# Mutating a minibinder against a Listeria DUF5085 family protein

Target, a DUF5085 family protein from Listeria: MVIEEEKIAYKNVVSQSYWVHYTDFDKALKDFINNVLSEGLTLAGNLFYSLNNVPIDENMHVEIFVPIREEWYSGGSGLTFRSYFLIDQMIMSRYTGDYQKLTEFAYAEILRHMDEENLEQITPFFHELAGDRSLQYTQLKVGVREKI

Starting binder: MSLEQFVIIMAIPLLQIRIMMIKRKMKKLEKKGGGKANKKEVKKLKKLAEKVKKKKKEVEKELEEMMKEE

Folding the sequences together gives this model.
Amino acid sequence: MVIEEEKIAYKNVVSQSYWVHYTDFDKALKDFINNVLSEGLTLAGNLFYSLNNVPIDENMHVEIFVPIREEWYSGGSGLTFRSYFLIDQMIMSRYTGDYQKLTEFAYAEILRHMDEENLEQITPFFHELAGDRSLQYTQLKVGVREKI
Amino acid sequence: MSLEQFVIIMAIPLLQIRIMMIKRKMKKLEKKGGGKANKKEVKKLKKLAEKVKKKKKEVEKELEEMMKEE
């Protein structure tokens, strides 16, 4: 099910951009988490990432984000601090459990919805891992607008 | 959940999305006509999609083994 009028909104977000081979996303994610922790920062929300280039390149440009508890960070170690991060006018598909099947289904739902509603993508796709120990789910979000 | 499990869980959706986007690009190229340049690019994209699928299966298998150990 695709949900409209969604957003990504967080305060006190740190992020880091990576240009890595697609097989090395796990290394980029580990590096990001280790950098945030080594700077003495406290994770305070969902980690999410954006896919910033086309899939025909084996090297990908990804930006990885996490909200922190601290209300200020001066920068360093490749980290960028934003007092707020806001994208609105998004559509979303959410899934839990079987990441293999449900990720493909969620992505297909987003693409189908954009075609059916005559929408065009205006932001990268974002993946957000949400929930708690009882229930974890992945949210696939993308900013859209009506095609002219 | 351990850091290793979290990292792998986050990587699977990325690999799946890359596969889907590659397939979507191939479909668009096939619709626009079958020129020699487009056929060569489609073949290149097919190979890339298969490489990404193989990596995804490796990562999924790794996750399954980690989940059994818990």

All structures and binding effects here are computed predictions, not measurements.

## Round 1: E4S/A11D

Carrying E4S/A11D, the binder is predicted to bind far worse than the starting design, our first reference. Serine cannot keep Glu4's salt bridge to target Lys30, and Asp11 puts a charge beside target Phe25. Either could hurt, but there is no reliable model of the complex to check.

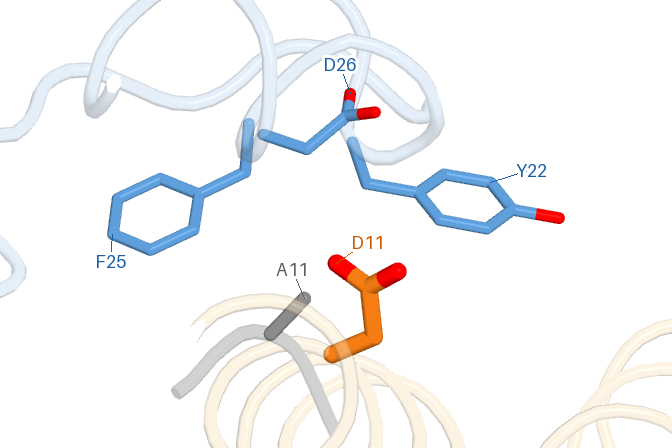
A11D near target Tyr22, Phe25 and Asp26, with the old side chain gray, the new one orange and target residues blue. Each close-up shows one of several predicted models, with close polar atoms joined by dashes; the text goes by what most predictions agree on, which may be fewer bonds.

## Round 2: L3M/V7Q

With L3M/V7Q in place, predicted binding is much weaker. In the reference, Leu3 rests on target Ile33, and Val7 fits against target Asp26, Leu29 and Lys30. The variant cannot be placed with confidence; a longer, polar glutamine may not fit valine's space.

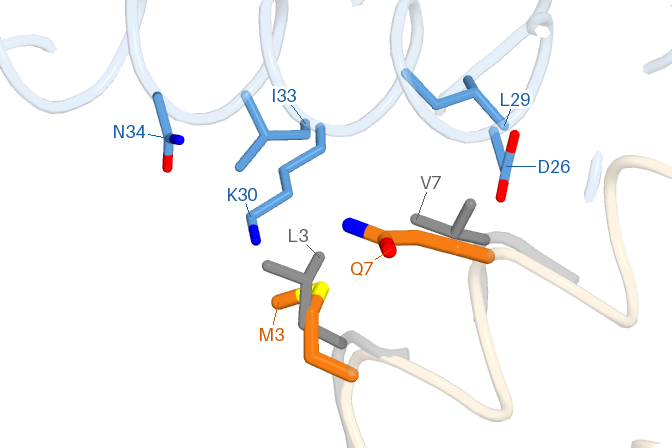
V7Q and L3M beside target Leu29, Lys30 and Ile33.

## Round 3: M1H/A11S/I22E/L48M

The M1H/A11S/I22E/L48M variant seems, by prediction, to bind far less strongly. Of the replaced residues, only Leu48 in the second helix has substantial contacts, with target Ile56 and Glu58. No dependable complex emerges, so the cause stays open.

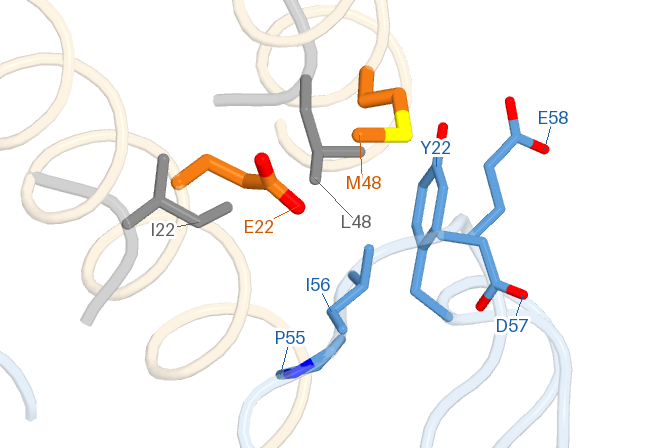
L48M and I22E near target Pro55, Ile56 and Glu58.

## Round 4: I22L/E64F

With I22L/E64F, the binder is expected to bind less tightly. Neither original residue consistently touches the target, and the variant's placement is uncertain, so contacts don't explain this.

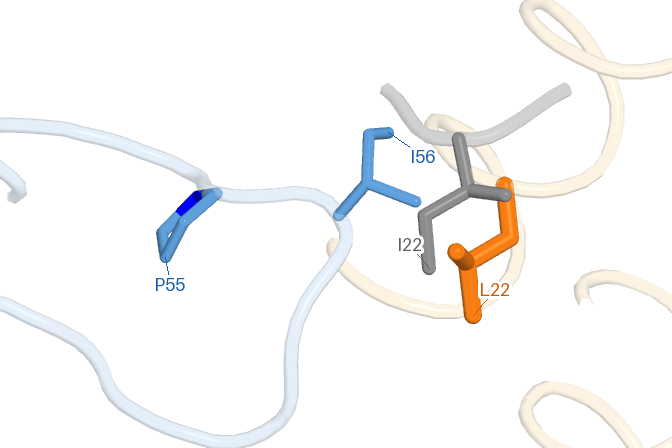
I22L near target Pro55 and Ile56.

## Round 5: Q16T/I17M/M21A/I22P

Carrying Q16T/I17M/M21A/I22P, the binder has far worse computed binding. In the reference, Gln16 hydrogen-bonds to target Glu104, while Ile17 and Met21 lie against target Tyr107. The variant has no trustworthy bound model. Lost packing could contribute, as could proline's tendency to break a helix.

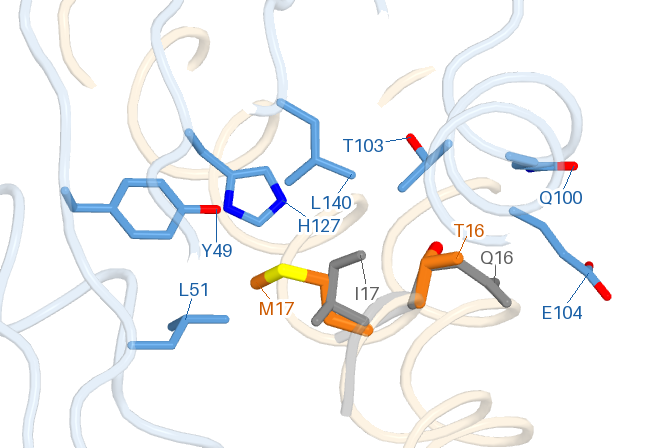
I17M and Q16T laid onto the reference pose, near target Thr103, Glu104 and His127.

## Round 6: L14V/I17R

With L14V/I17R in place, modelled binding drops sharply. Leu14 normally nestles among target Phe25, Tyr49, Leu51 and Met60, and Ile17 against target Thr103, Tyr107 and His127. Burying arginine's charge there is plausibly costly, although the new contacts are unresolved.

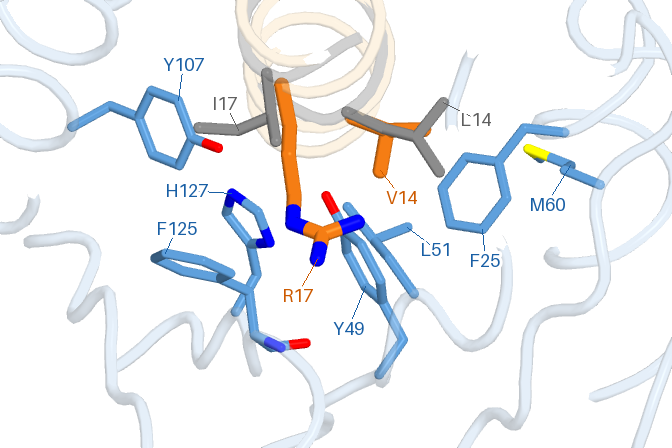
I17R and L14V overlaid on the reference pose, near target Phe25, Tyr49 and Tyr107.

## Round 7: L3Q/V7A

The prediction suggests that L3Q/V7A binds about as strongly as the reference, and it is not kept. Gln3 retains target Ile33 and adds a hydrogen bond to Asn34, while Ala7 still reaches target Leu29 and Lys30. Binder Glu4 loses its salt bridge, which therefore looks dispensable.

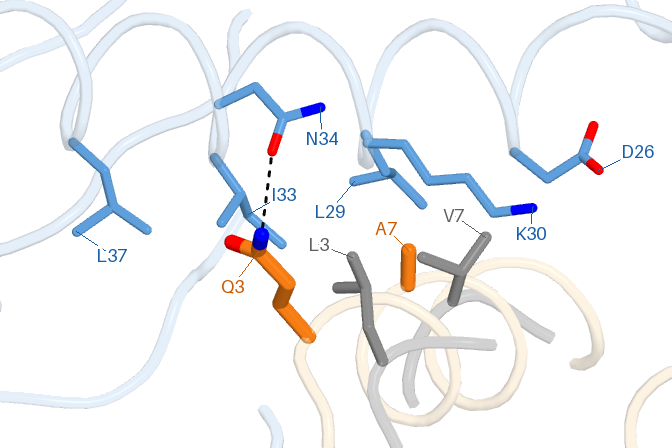
V7A and L3Q beside target Leu29, Lys30, Ile33 and Asn34.

## Round 8: M1T/V7W/L14I/M20Y

With M1T/V7W/L14I/M20Y, the binder is predicted to hold far less tightly and finds no convincing placement. Three packing residues change together: Val7, Leu14 and Met20, the last lying on target Glu104 and Tyr107. Crowding by Trp7 would fit the earlier glutamine and alanine results, but remains a guess.

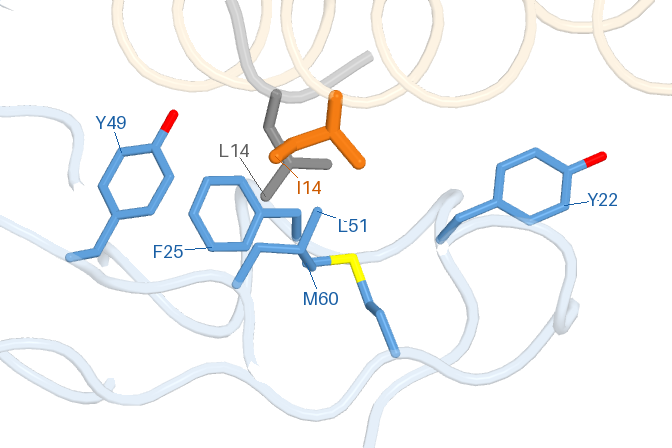
L14I among target Phe25, Tyr49, Leu51 and Met60.

## Round 9: L3F/M21I

Carrying L3F/M21I, the binder is computed to bind worse. Flexible Met21 spans target Pro55 and Tyr107, which branched isoleucine may struggle to do, and Phe3 adds bulk near target Ile33. The model is too uncertain to confirm either idea.

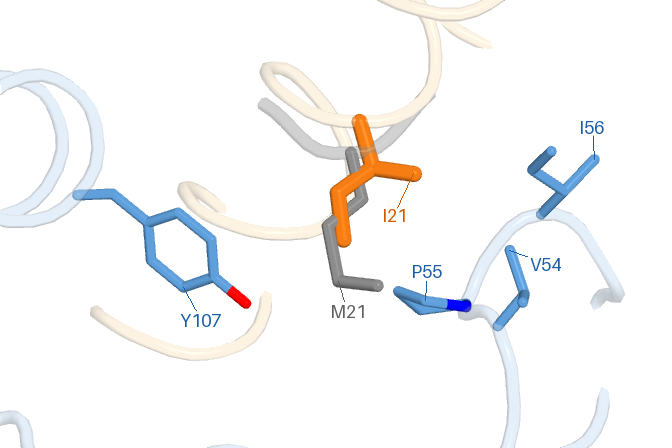
M21I near target Pro55 and Tyr107.

## Round 10: P13E/L14V/K56I/E60H

With P13E/L14V/K56I/E60H in place, predicted binding is about the same, and the reference stays. Glu13 trades proline's contact with target Thr103 for hydrogen bonds to Tyr95 and Thr138. Val14 keeps only target Phe25 and Met60, while Ile56 and His60 touch target Gln100. Gains may offset losses, and tolerance of valine here points toward Arg17 as round 6's problem.

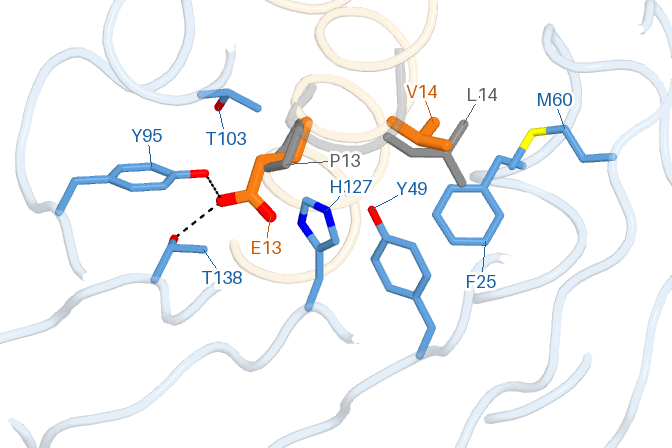
P13E and L14V with target Phe25, Met60, Tyr95 and Thr138.

## Round 11: I17L/K25H

It seems from the prediction that I17L/K25H binds far more strongly, and it becomes the reference. Leu17 keeps target Tyr107 but exchanges Thr103 and His127 for the greasier Leu51 and Phe125. His25 lies against target Val54 and Pro55, where lysine only grazed Ile56. Moving the branch point outward may let leucine fill the hydrophobic patch better, but either mutation could drive the gain.

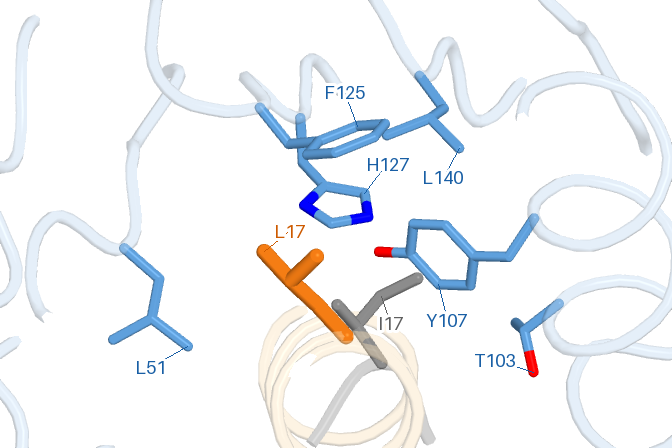
I17L among target Leu51, Tyr107 and Phe125.

## Round 12: I12V/Q16K/R24Q/E60K

With I12V/Q16K/R24Q/E60K, the modelled binder appears to bind less tightly. Lys16 forms a salt bridge with target Glu104 but gives up Thr103 and Tyr107. Val12 shifts from target Tyr99 to Gln100, which position 60 still touches, and Gln24 lacks arginine's hydrogen bond to target Gln121. The new charge pairing apparently cannot cover the losses.

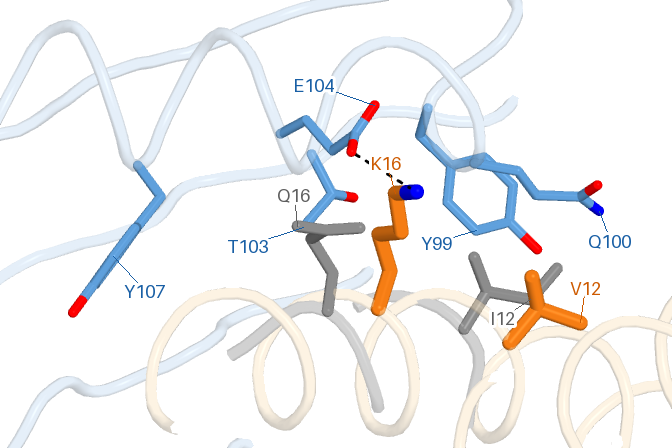
Q16K and I12V near target Tyr99, Gln100 and Glu104.

## Round 13: E4W/R24V/L45Y/K51M

Carrying E4W/R24V/L45Y/K51M, the binder is predicted to bind far worse, with no reliable bound structure. The mutations remove the salt bridges from Glu4 to target Lys30 and Lys51 to target Glu58, plus Arg24's hydrogen bond to target Gln121. Losing them together may matter, as may the added aromatic bulk.

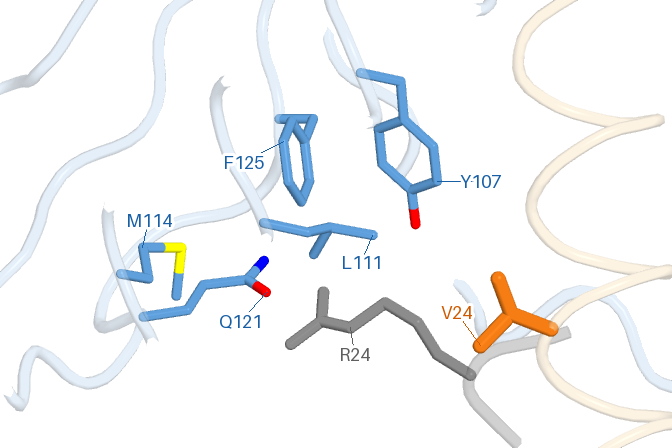
R24V near target Leu111 and Gln121.

## Round 14: A11I/P13F/Q16F/R18Q

With A11I/P13F/Q16F/R18Q in place, expected binding is weaker. Ile11 and Phe13 both gain packing, but Phe16 loses target Tyr107. Gln18 retains only target Met60, dropping arginine's hydrogen bonds to Asn53 and the backbone of Asp57 and Asn59. Releasing that part of the target plausibly outweighs the extra hydrophobic contact.

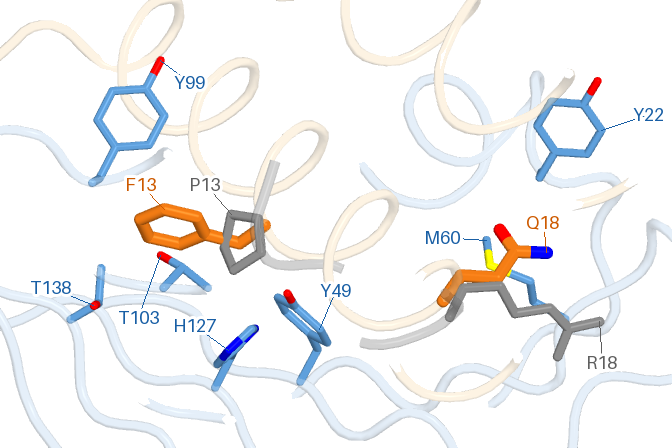
R18Q and P13F with target Met60, Tyr99 and His127.

## Round 15: I12A/M20L

The I12A/M20L variant seems, as modelled, to bind less strongly. Leu20 keeps target Tyr107 and adds Leu111, but Ala12 no longer reaches target Tyr99. As in round 12, shortening Ile12 accompanies a decline, though neither round isolates it.

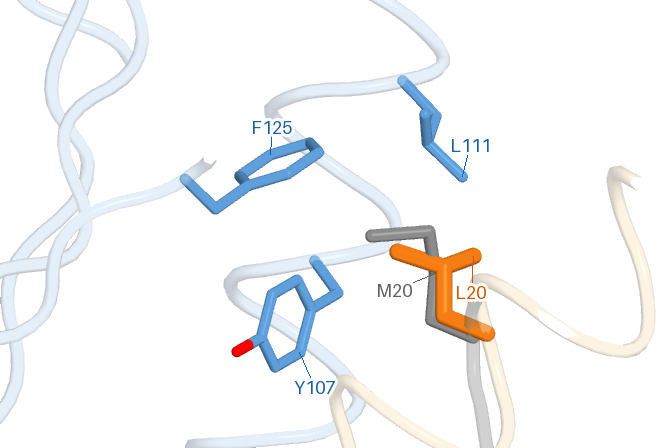
M20L beside target Tyr107 and Leu111.

## Round 16: P13L/K39R

With P13L/K39R, the binder is predicted to bind more tightly and becomes the reference. Pro13 touched target His127 and made a backbone hydrogen bond to Tyr107; Leu13 instead spans target Tyr99, His127 and Thr138. Leucine also suits a helix better. Position 39 has no stable contact before or after, making P13L the likelier contributor.

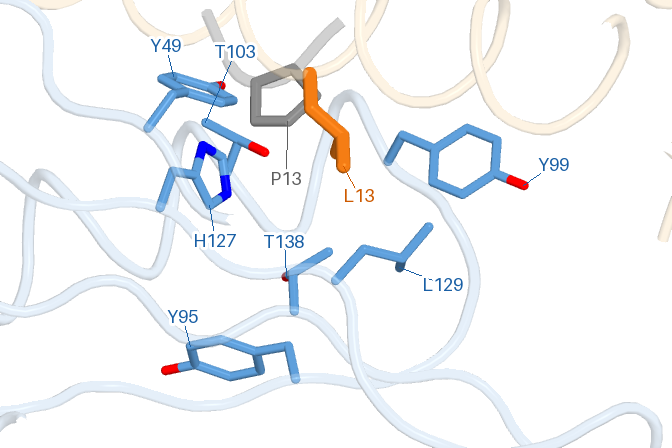
P13L among target Tyr99, His127 and Thr138.

## Round 17: L14V/R18W/V52T/K55F

Carrying L14V/R18W/V52T/K55F, the binder has better computed binding and takes over as the reference. Trp18 replaces arginine's hydrogen bonds with broad packing against target Tyr22, Leu51, Asn53, Pro55, Asn59 and Met60. Val14 relinquishes target Leu51 and Val62, perhaps making room for the ring. Thr52 and Phe55 stay on target Tyr22. Tryptophan may fill space that glutamine could not, but the gain belongs to the whole set.

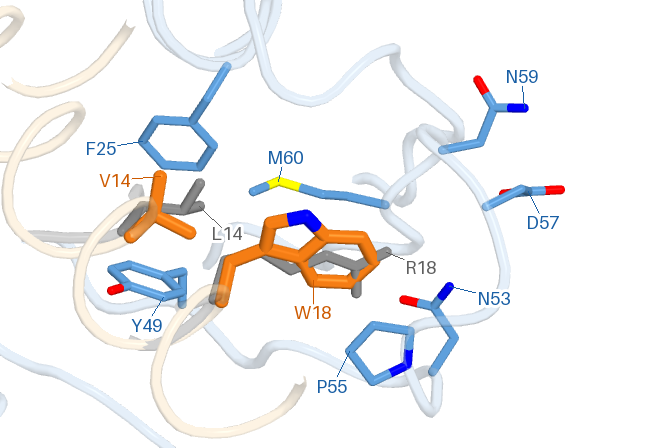
R18W and L14V with target Phe25, Asn53, Pro55 and Met60.

## Round 18: K27R/F55Y

With K27R/F55Y in place, predicted binding is essentially unchanged, and neither mutation is kept. Tyr55 preserves the packing on target Tyr22 and Thr23 and adds a hydrogen bond to the latter's backbone, perhaps merely replacing one made by water. Arg27 only brushes target Leu111.

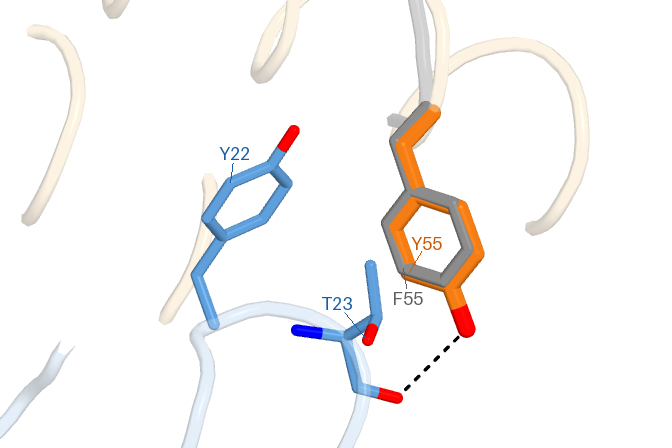
F55Y beside target Tyr22 and Thr23.

## Round 19: K51R/T52V

It seems from the model that K51R/T52V binds about as strongly, so the reference stands. Arg51 preserves the salt bridge to target Glu58, and Val52, shaped much like threonine, still meets target Tyr22.

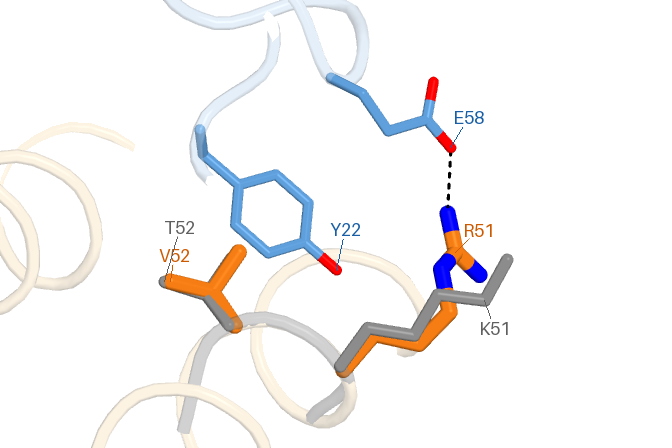
K51R and T52V beside target Tyr22 and Glu58.

## The final design and what the predictions favor

The best design comes from round 17 and is predicted to bind far better than the start. It carries P13L/L14V/I17L/R18W/K25H/K39R/V52T/K55F.

Final sequence: MSLEQFVIIMAILVLQLWIMMIKRHMKKLEKKGGGKANRKEVKKLKKLAEKTKKFKKEVEKELEEMMKEE

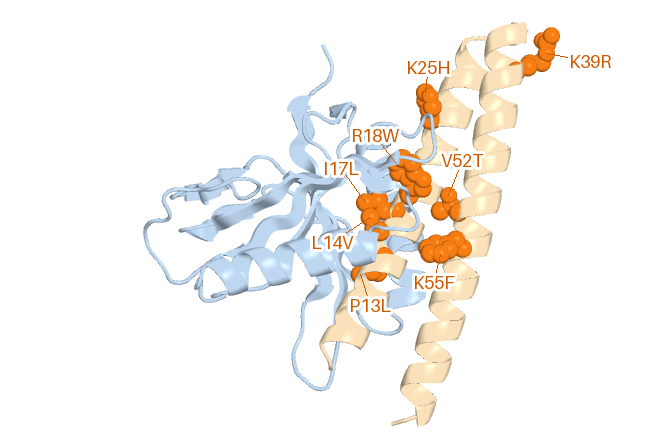
The final complex, with the target pale blue, the binder pale orange and side chains that differ from the start as orange spheres.

The predictions favor a first helix with a well-fitted hydrophobic face. Its center is Leu13 against target Tyr99 and His127, Val14 against target Phe25 and Tyr49, Leu17 against target Leu51 and Phe125, and Trp18 across target Tyr22, Pro55 and Met60. Binder Phe6, Met10, Met21 and His25 extend that surface.

Around it, they favor a small residue at binder position 7, Arg24 reaching target Gln121, lysine or arginine at 51 facing target Glu58, and an aromatic ring at 55 on target Tyr22.

They disfavor sets that put bulk at binder position 7, charge at 11 or 17, or proline at 22, and sets that shorten 12, 18 or 24. Extra hydrogen bonds or salt bridges do not reliably help. Because every round combines mutations, each single-position preference remains an inference.